# Nanobody design against the CRISPR-associated endoribonuclease Cas2

Target, bacterial Cas2: MYCILVYDISDKRVAKVLKHCRQFLNWIQNSVFEGELTEAKIEEMLIGIKKIIKKEEDSVILFSMQSNKYLKKEILGVEKSQLISNYI

Starting nanobody, numbered sequentially along the chain: QVQLQESGGGLVQAGGSLRLSCAASGNIGDLNLMGWYRQAPGKEREFVASIFDNDILMYADSVKGRFTISRDNAKNTVYLQMNSLKPEDTAVYYCAVIQIRRRRHLALDEYWGQGTQVTVSS

A model of the two together, with the target as the first chain:
Amino acid sequence: MYCILVYDISDKRVAKVLKHCRQFLNWIQNSVFEGELTEAKIEEMLIGIKKIIKKEEDSVILFSMQSNKYLKKEILGVEKSQLISNYI
Amino acid sequence: QVQLQESGGGLVQAGGSLRLSCAASGNIGDLNLMGWYRQAPGKEREFVASIFDNDILMYADSVKGRFTISRDNAKNTVYLQMNSLKPEDTAVYYCAVIQIRRRRHLALDEYWGQGTQVTVSS
Repeated sequence: MYCILVYDISDKRVAKVLKHCRQFLNWIQNSVFEGELTEAKIEEMLIGIKKIIKKEEDSVILFSMQSNKYLKKEILGVEKSQLISNYI
Repeated sequence: QVQLQESGGGLVQAGGSLRLSCAASGNIGDLNLMGWYRQAPGKEREFVASIFDNDILMYADSVKGRFTISRDNAKNTVYLQMNSLKPEDTAVYYCAVIQIRRRRHLALDEYWGQGTQVTVSS
């Protein structure tokens, strides 16, 4: 599954999130990682991110190819009220 | 806000080519996905291709090797070059822009075009 991860994490926690995500994905620019992961590795990565972030302050968005028909969005932390669907 | 204008659809014989264009007006920000989706009659809308920051390209398996997505940031325009077209590619093609904003938090805005018809005859 090809993934793009975008994040906005407070300075207090950003170093830990970066260290965790680099085990899974390639850093390509400020606030962006990309790469291929299995579903199992995606779940492992997200569990680790959830342990580090503060959901009231931090935001993480993961875009992934789902079943070659949909681009899936998964949001950790602050929710966006304008979203209609997790699939685009 | 952002408005999207698709063009380039039409009727083509199988094996032919079409190039779709989608121009975005307004500010789409620095961090965005531009992409193409399609919907055939009686079917759900499906992902075709997207481009993130000019060099991260994603394609549905059904179009890999036949379709090429690209963008021109000076014109805020995304293109879909469709080669080796098949009757199964017949659909309305929609342009979409997902703007990712960083204010206090990440926020997503989704913008959709009105669609352009692509018809591939056998």

All structures and outcomes here were computed, and none rests on a binding measurement.

Step 1. I56K was predicted to be neutral, so the starting design remained the reference. In the binder's CDR2, Ile56 lay against target Tyr2, Ile4, Ile28 and Glu34, whereas lysine kept only the last two. CDR3 gained some contacts but lost a salt bridge to target Lys73, so gains and losses may have cancelled.

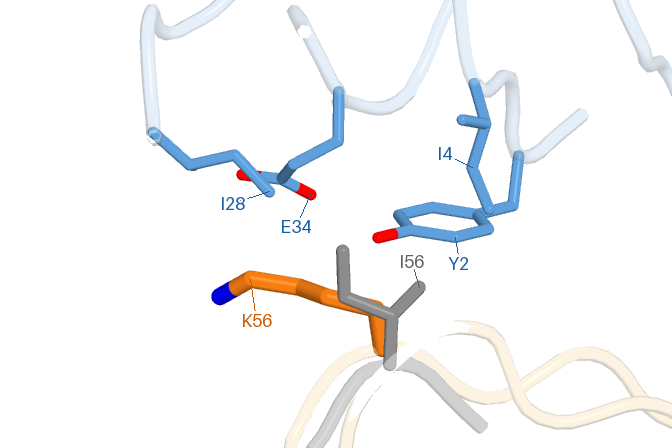
I56K beside target Tyr2, Ile4, Ile28 and Glu34, with the old side chain gray, the new one orange and target residues blue. Here and below, any dashes link polar atoms that lie close in one sampled model; only those that persist from model to model count as bonds in the text.

Step 2. Y59I+R104S+L106H scored far below the reference, with no reliable binding pose. Binder Tyr59 and Arg104 had only grazed Cas2, but Leu106 in CDR3 had nestled among target Val6, Tyr7, Asp8, Ser59 and Ile61. A polar ring in that partly hydrophobic site was the likeliest cause, though it was not tested alone.

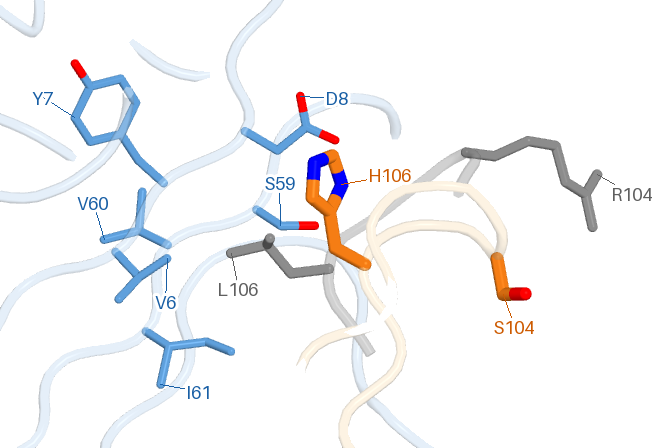
L106H and R104S, laid onto the earlier pose, with target Val6, Tyr7, Asp8 and Ser59 to Ile61.

Step 3. I56M+R103K+L106T was predicted to be strongly deleterious and could not be placed confidently on Cas2. Binder Arg103 had merely brushed target Asp8, and position 56 had already tolerated lysine. Suspicion again fell on position 106, where the shorter, more polar threonine may have failed to fill leucine's place.

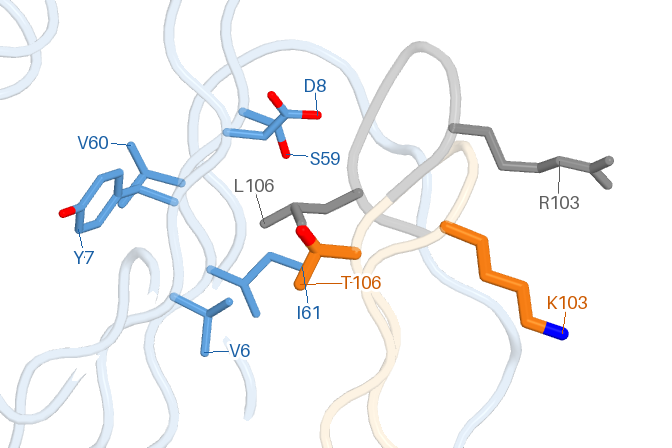
L106T and R103K with target Val6, Tyr7, Asp8 and Ser59 to Ile61.

Step 4. L108F+E110R also fell far below the reference, leaving the pose uncertain. Binder Leu108 had rested on target Ile61, Phe63 and Lys73, and binder Glu110 had formed the salt bridge to that lysine. Crowding by the ring or repulsion from the reversed charge could have been responsible.

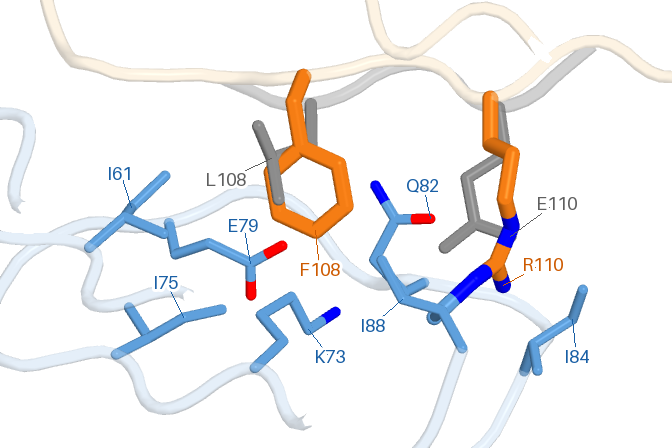
L108F and E110R with target residues including Ile61, Lys73 and Ile84.

Step 5. For M58S+I100L the prediction was strongly deleterious, with no dependable pose. In CDR2, Met58 had covered target Tyr2, Met65 and Leu71, while Ile100 in CDR3 met target Val6 and Phe63. Serine probably left a hydrophobic patch uncovered, although leucine's different branching may also have mattered.

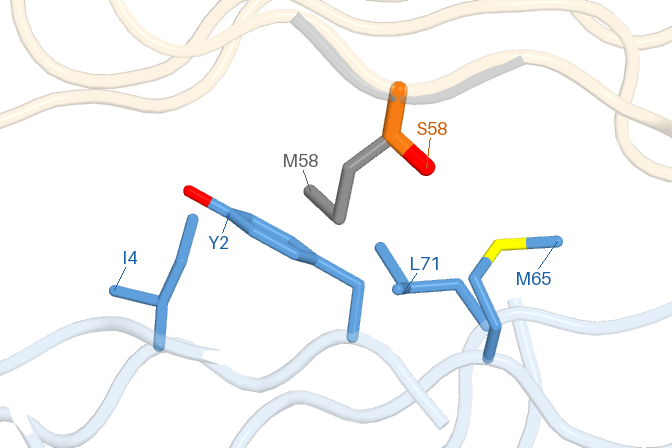
M58S, laid onto the earlier pose, with target Tyr2, Ile4, Met65 and Leu71.

Step 6. R102F+L106T+L108F scored far below the reference and yielded no convincing complex. Phenylalanine could not replace the hydrogen bonds from binder Arg102 to target Ser31 and the backbone of Asn30. The other two mutations had each appeared in a poorly scoring variant, so the blame could not be apportioned.

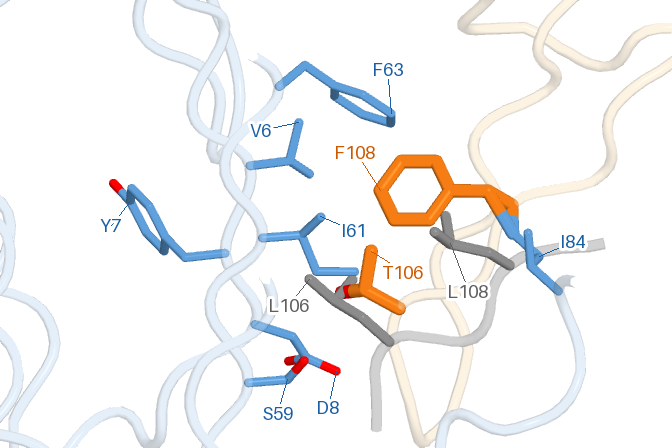
L106T and L108F with target residues including Val6, Ile61 and Phe63.

Step 7. I100R alone was predicted to be strongly deleterious, and the pose became unreliable. Binder Ile100 had sat on target Val6 and Phe63, two nonpolar strand residues. Burying a long, charged side chain there was probably too costly.

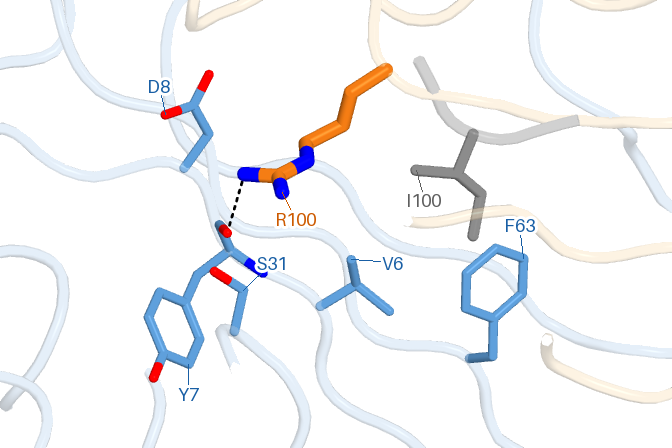
I100R with target Val6, Tyr7, Asp8, Ser31 and Phe63.

Step 8. D53L was predicted to be beneficial and became the reference. In CDR2, Asp53 had hardly reached target Gln29, whereas leucine packed against both Gln29 and Ile28. Exchanging a carboxylate for a nonpolar group apparently outweighed two lost contacts, binder Ile56 with target Ile28 and binder Phe47 with target Leu71.

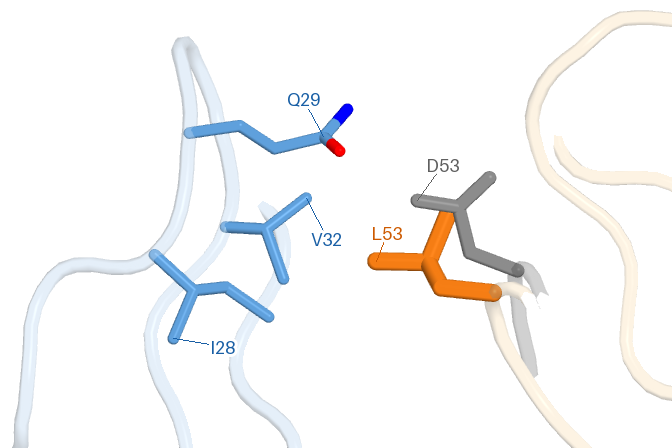
D53L with target Ile28, Gln29 and Val32.

Step 9. H105G+A107V scored above the reference and was carried forward. Binder His105 had contacted target Glu57 and Val78; glycine instead made a backbone hydrogen bond to target Asp8. Valine packed on target Lys80, which alanine had only skimmed, and binder Arg103 and Arg104 gained backbone hydrogen bonds to that lysine. Glycine's flexibility and valine's extra bulk may have helped CDR3 settle, but their effects were not separated.

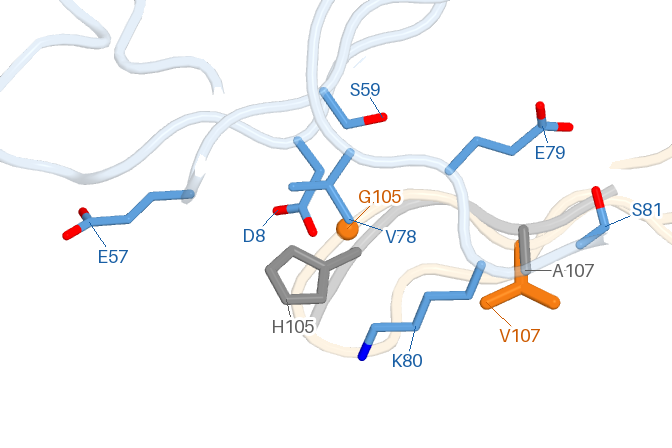
H105G and A107V with target residues including Asp8, Glu57, Val78 and Lys80.

Step 10. M58Y+R102L+R103Y was predicted to be strongly deleterious. Binder Tyr58 kept target Tyr2 but lost Met65 and Leu71, perhaps because a rigid ring could not fit as methionine had. Leucine at binder position 102 gave up the salt bridge that arginine by then made with target Asp8, and binder Tyr103 lost the backbone hydrogen bond to target Lys80. Any of these losses could have contributed.

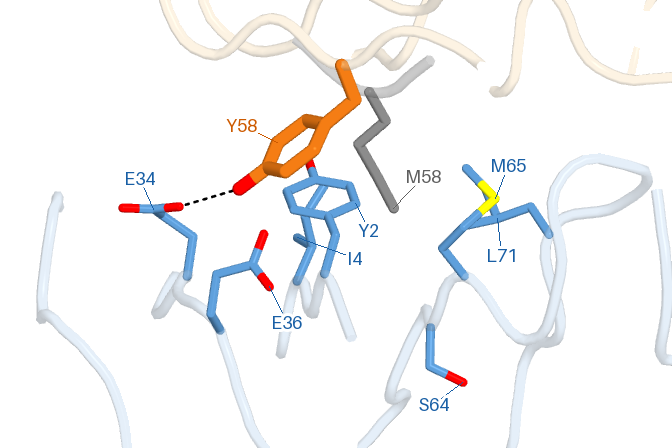
M58Y with target residues including Tyr2, Met65 and Leu71.

Step 11. F52L+I56L+R102H scored above the reference and replaced it. Binder His102 hydrogen-bonded to target Asp8 and Ser31 in place of arginine's salt bridge, which suggested that a polar partner sufficed. The CDR2 leucines touched less than their predecessors, Leu52 keeping only target Ile4 and Leu56 only target Glu34. However, binder Leu31, Met58 and Leu108 gained contacts with target Val32, Phe63 and Leu83, respectively. No single mutation could be credited.

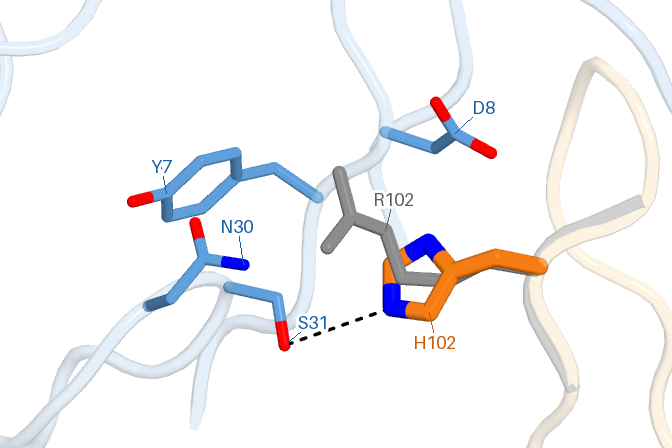
R102H with target Tyr7, Asp8, Asn30 and Ser31.

Step 12. G29A+D30S+M34R, all in CDR1, came out far below the reference. None of these positions touched Cas2 consistently before or after. Binder Leu33 lost target Phe63 and binder Leu56 lost target Glu34, pointing to an indirect effect on how the loops sat.

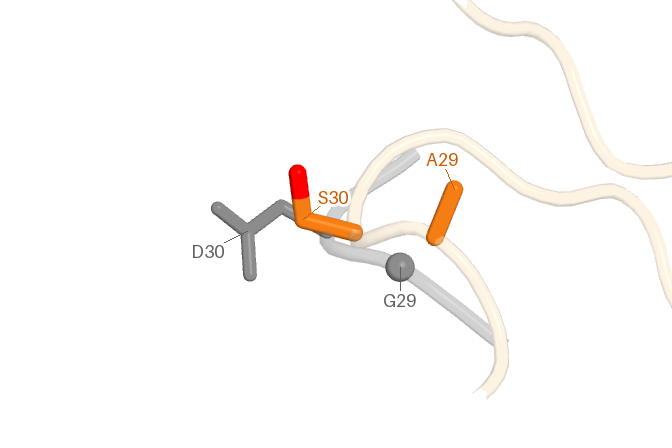
G29A and D30S, with no target residue close enough to draw.

Step 13. L57A+Q99N was predicted to be deleterious. Binder position 57 only grazed target Tyr2 with either side chain, and position 99 made no lasting contact. Yet binder His102 lost its hydrogen bond to target Ser31, and binder Leu108 and Glu110 left target Leu83, possibly because the loops were less well supported.

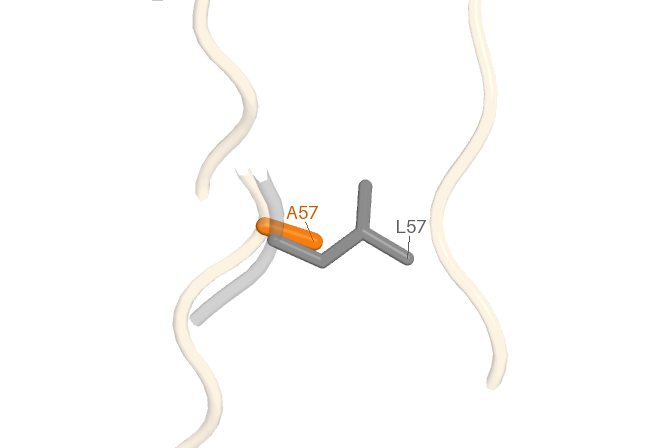
L57A, with no target residue close enough to draw.

Step 14. Q99N+D109E was predicted to be neutral and was not kept. Both CDR3 mutations were conservative, and neither position engaged Cas2. This implicated L57A in the previous step's decline, unless D109E masked a cost of Q99N.

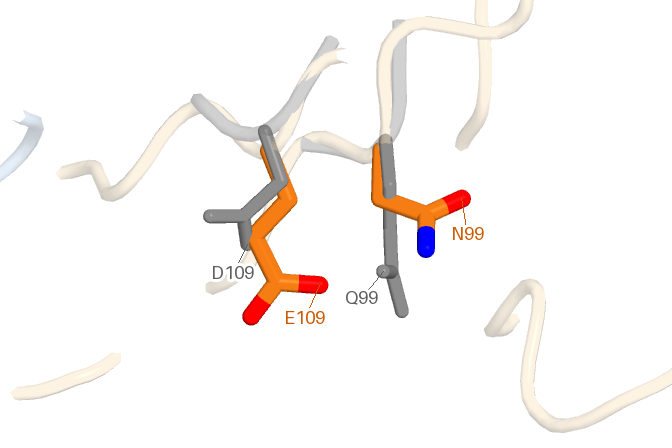
D109E and Q99N, with no target residue close enough to draw.

Step 15. N54E scored level with the reference, which stayed unchanged. Neither side chain at this CDR2 position held a contact with Cas2. Binder His102 lost its hydrogen bond to target Ser31, suggesting that this bond alone was not decisive.

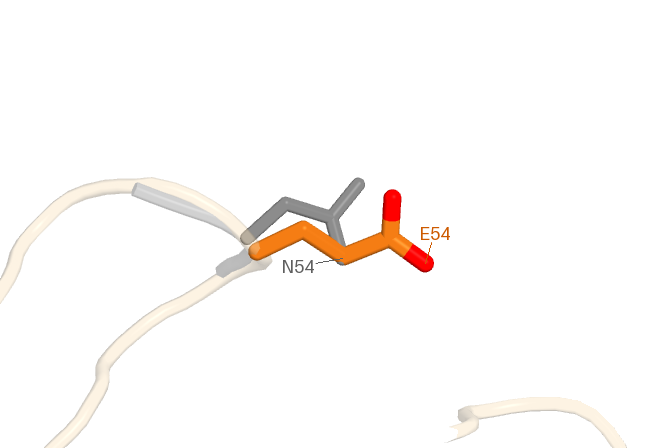
N54E, with no target residue close enough to draw.

Step 16. M34R by itself was predicted to be strongly deleterious, enough to account for step 12. Neither side chain contacted Cas2 steadily, and the loss of a backbone hydrogen bond between binder Leu108 and target Ser81 hardly explained the drop. This position usually faces the nanobody core, so arginine may have disturbed the fold.

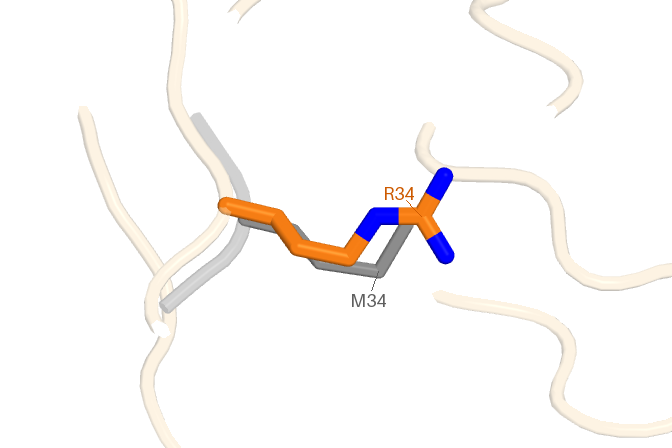
M34R, with no target residue close enough to draw.

The best design came from step 11 and carried F52L+D53L+I56L+R102H+H105G+A107V. It scored far above the start, with a moderately confident predicted interface.

Final nanobody: QVQLQESGGGLVQAGGSLRLSCAASGNIGDLNLMGWYRQAPGKEREFVASILLNDLLMYADSVKGRFTISRDNAKNTVYLQMNSLKPEDTAVYYCAVIQIRHRRGLVLDEYWGQGTQVTVSS

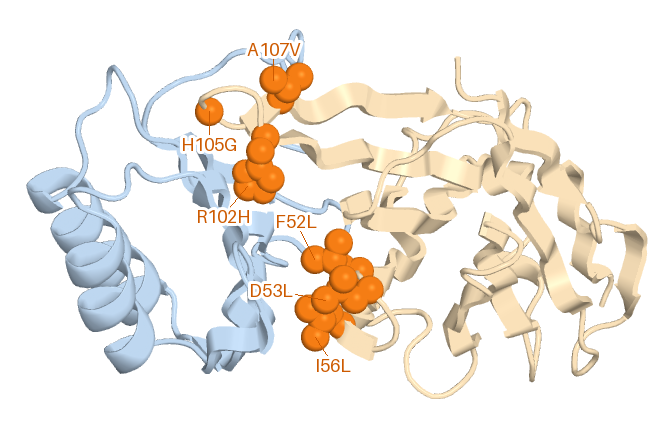
The final complex, with Cas2 pale blue, the nanobody pale orange and side chains that differ from the start as orange spheres.

Overall, the predictions favored nonpolar cover for the Cas2 strands. Binder Ile100 lay on target Val6 and Phe63, Leu106 between target Val6 and Ile61, and Leu108 on target Ile61 and Leu83. Flexible Met58 spanned target Tyr2, Ile4, Met65 and Leu71, and leucine was preferred to aspartate at binder position 53, beside target Gln29. Framework Phe47 and Tyr37, never varied, covered target Tyr70 and Ile88.

Around this patch, the favored design placed a hydrogen-bonding side chain at binder position 102 for target Asp8 and Ser31. It also paired Gly105 with Val107 in a CDR3 that made backbone hydrogen bonds to target Asp8, Ser59, Lys80 and Ser81.

The clearest things to avoid were arginine at binder positions 100 and 34, each strongly deleterious alone in the predictions. Polar residues at 106, serine or tyrosine at 58, nonpolar residues at 102, phenylalanine at 108, arginine at 110 and alanine at 57 were also suspect, though each was tested only in combination.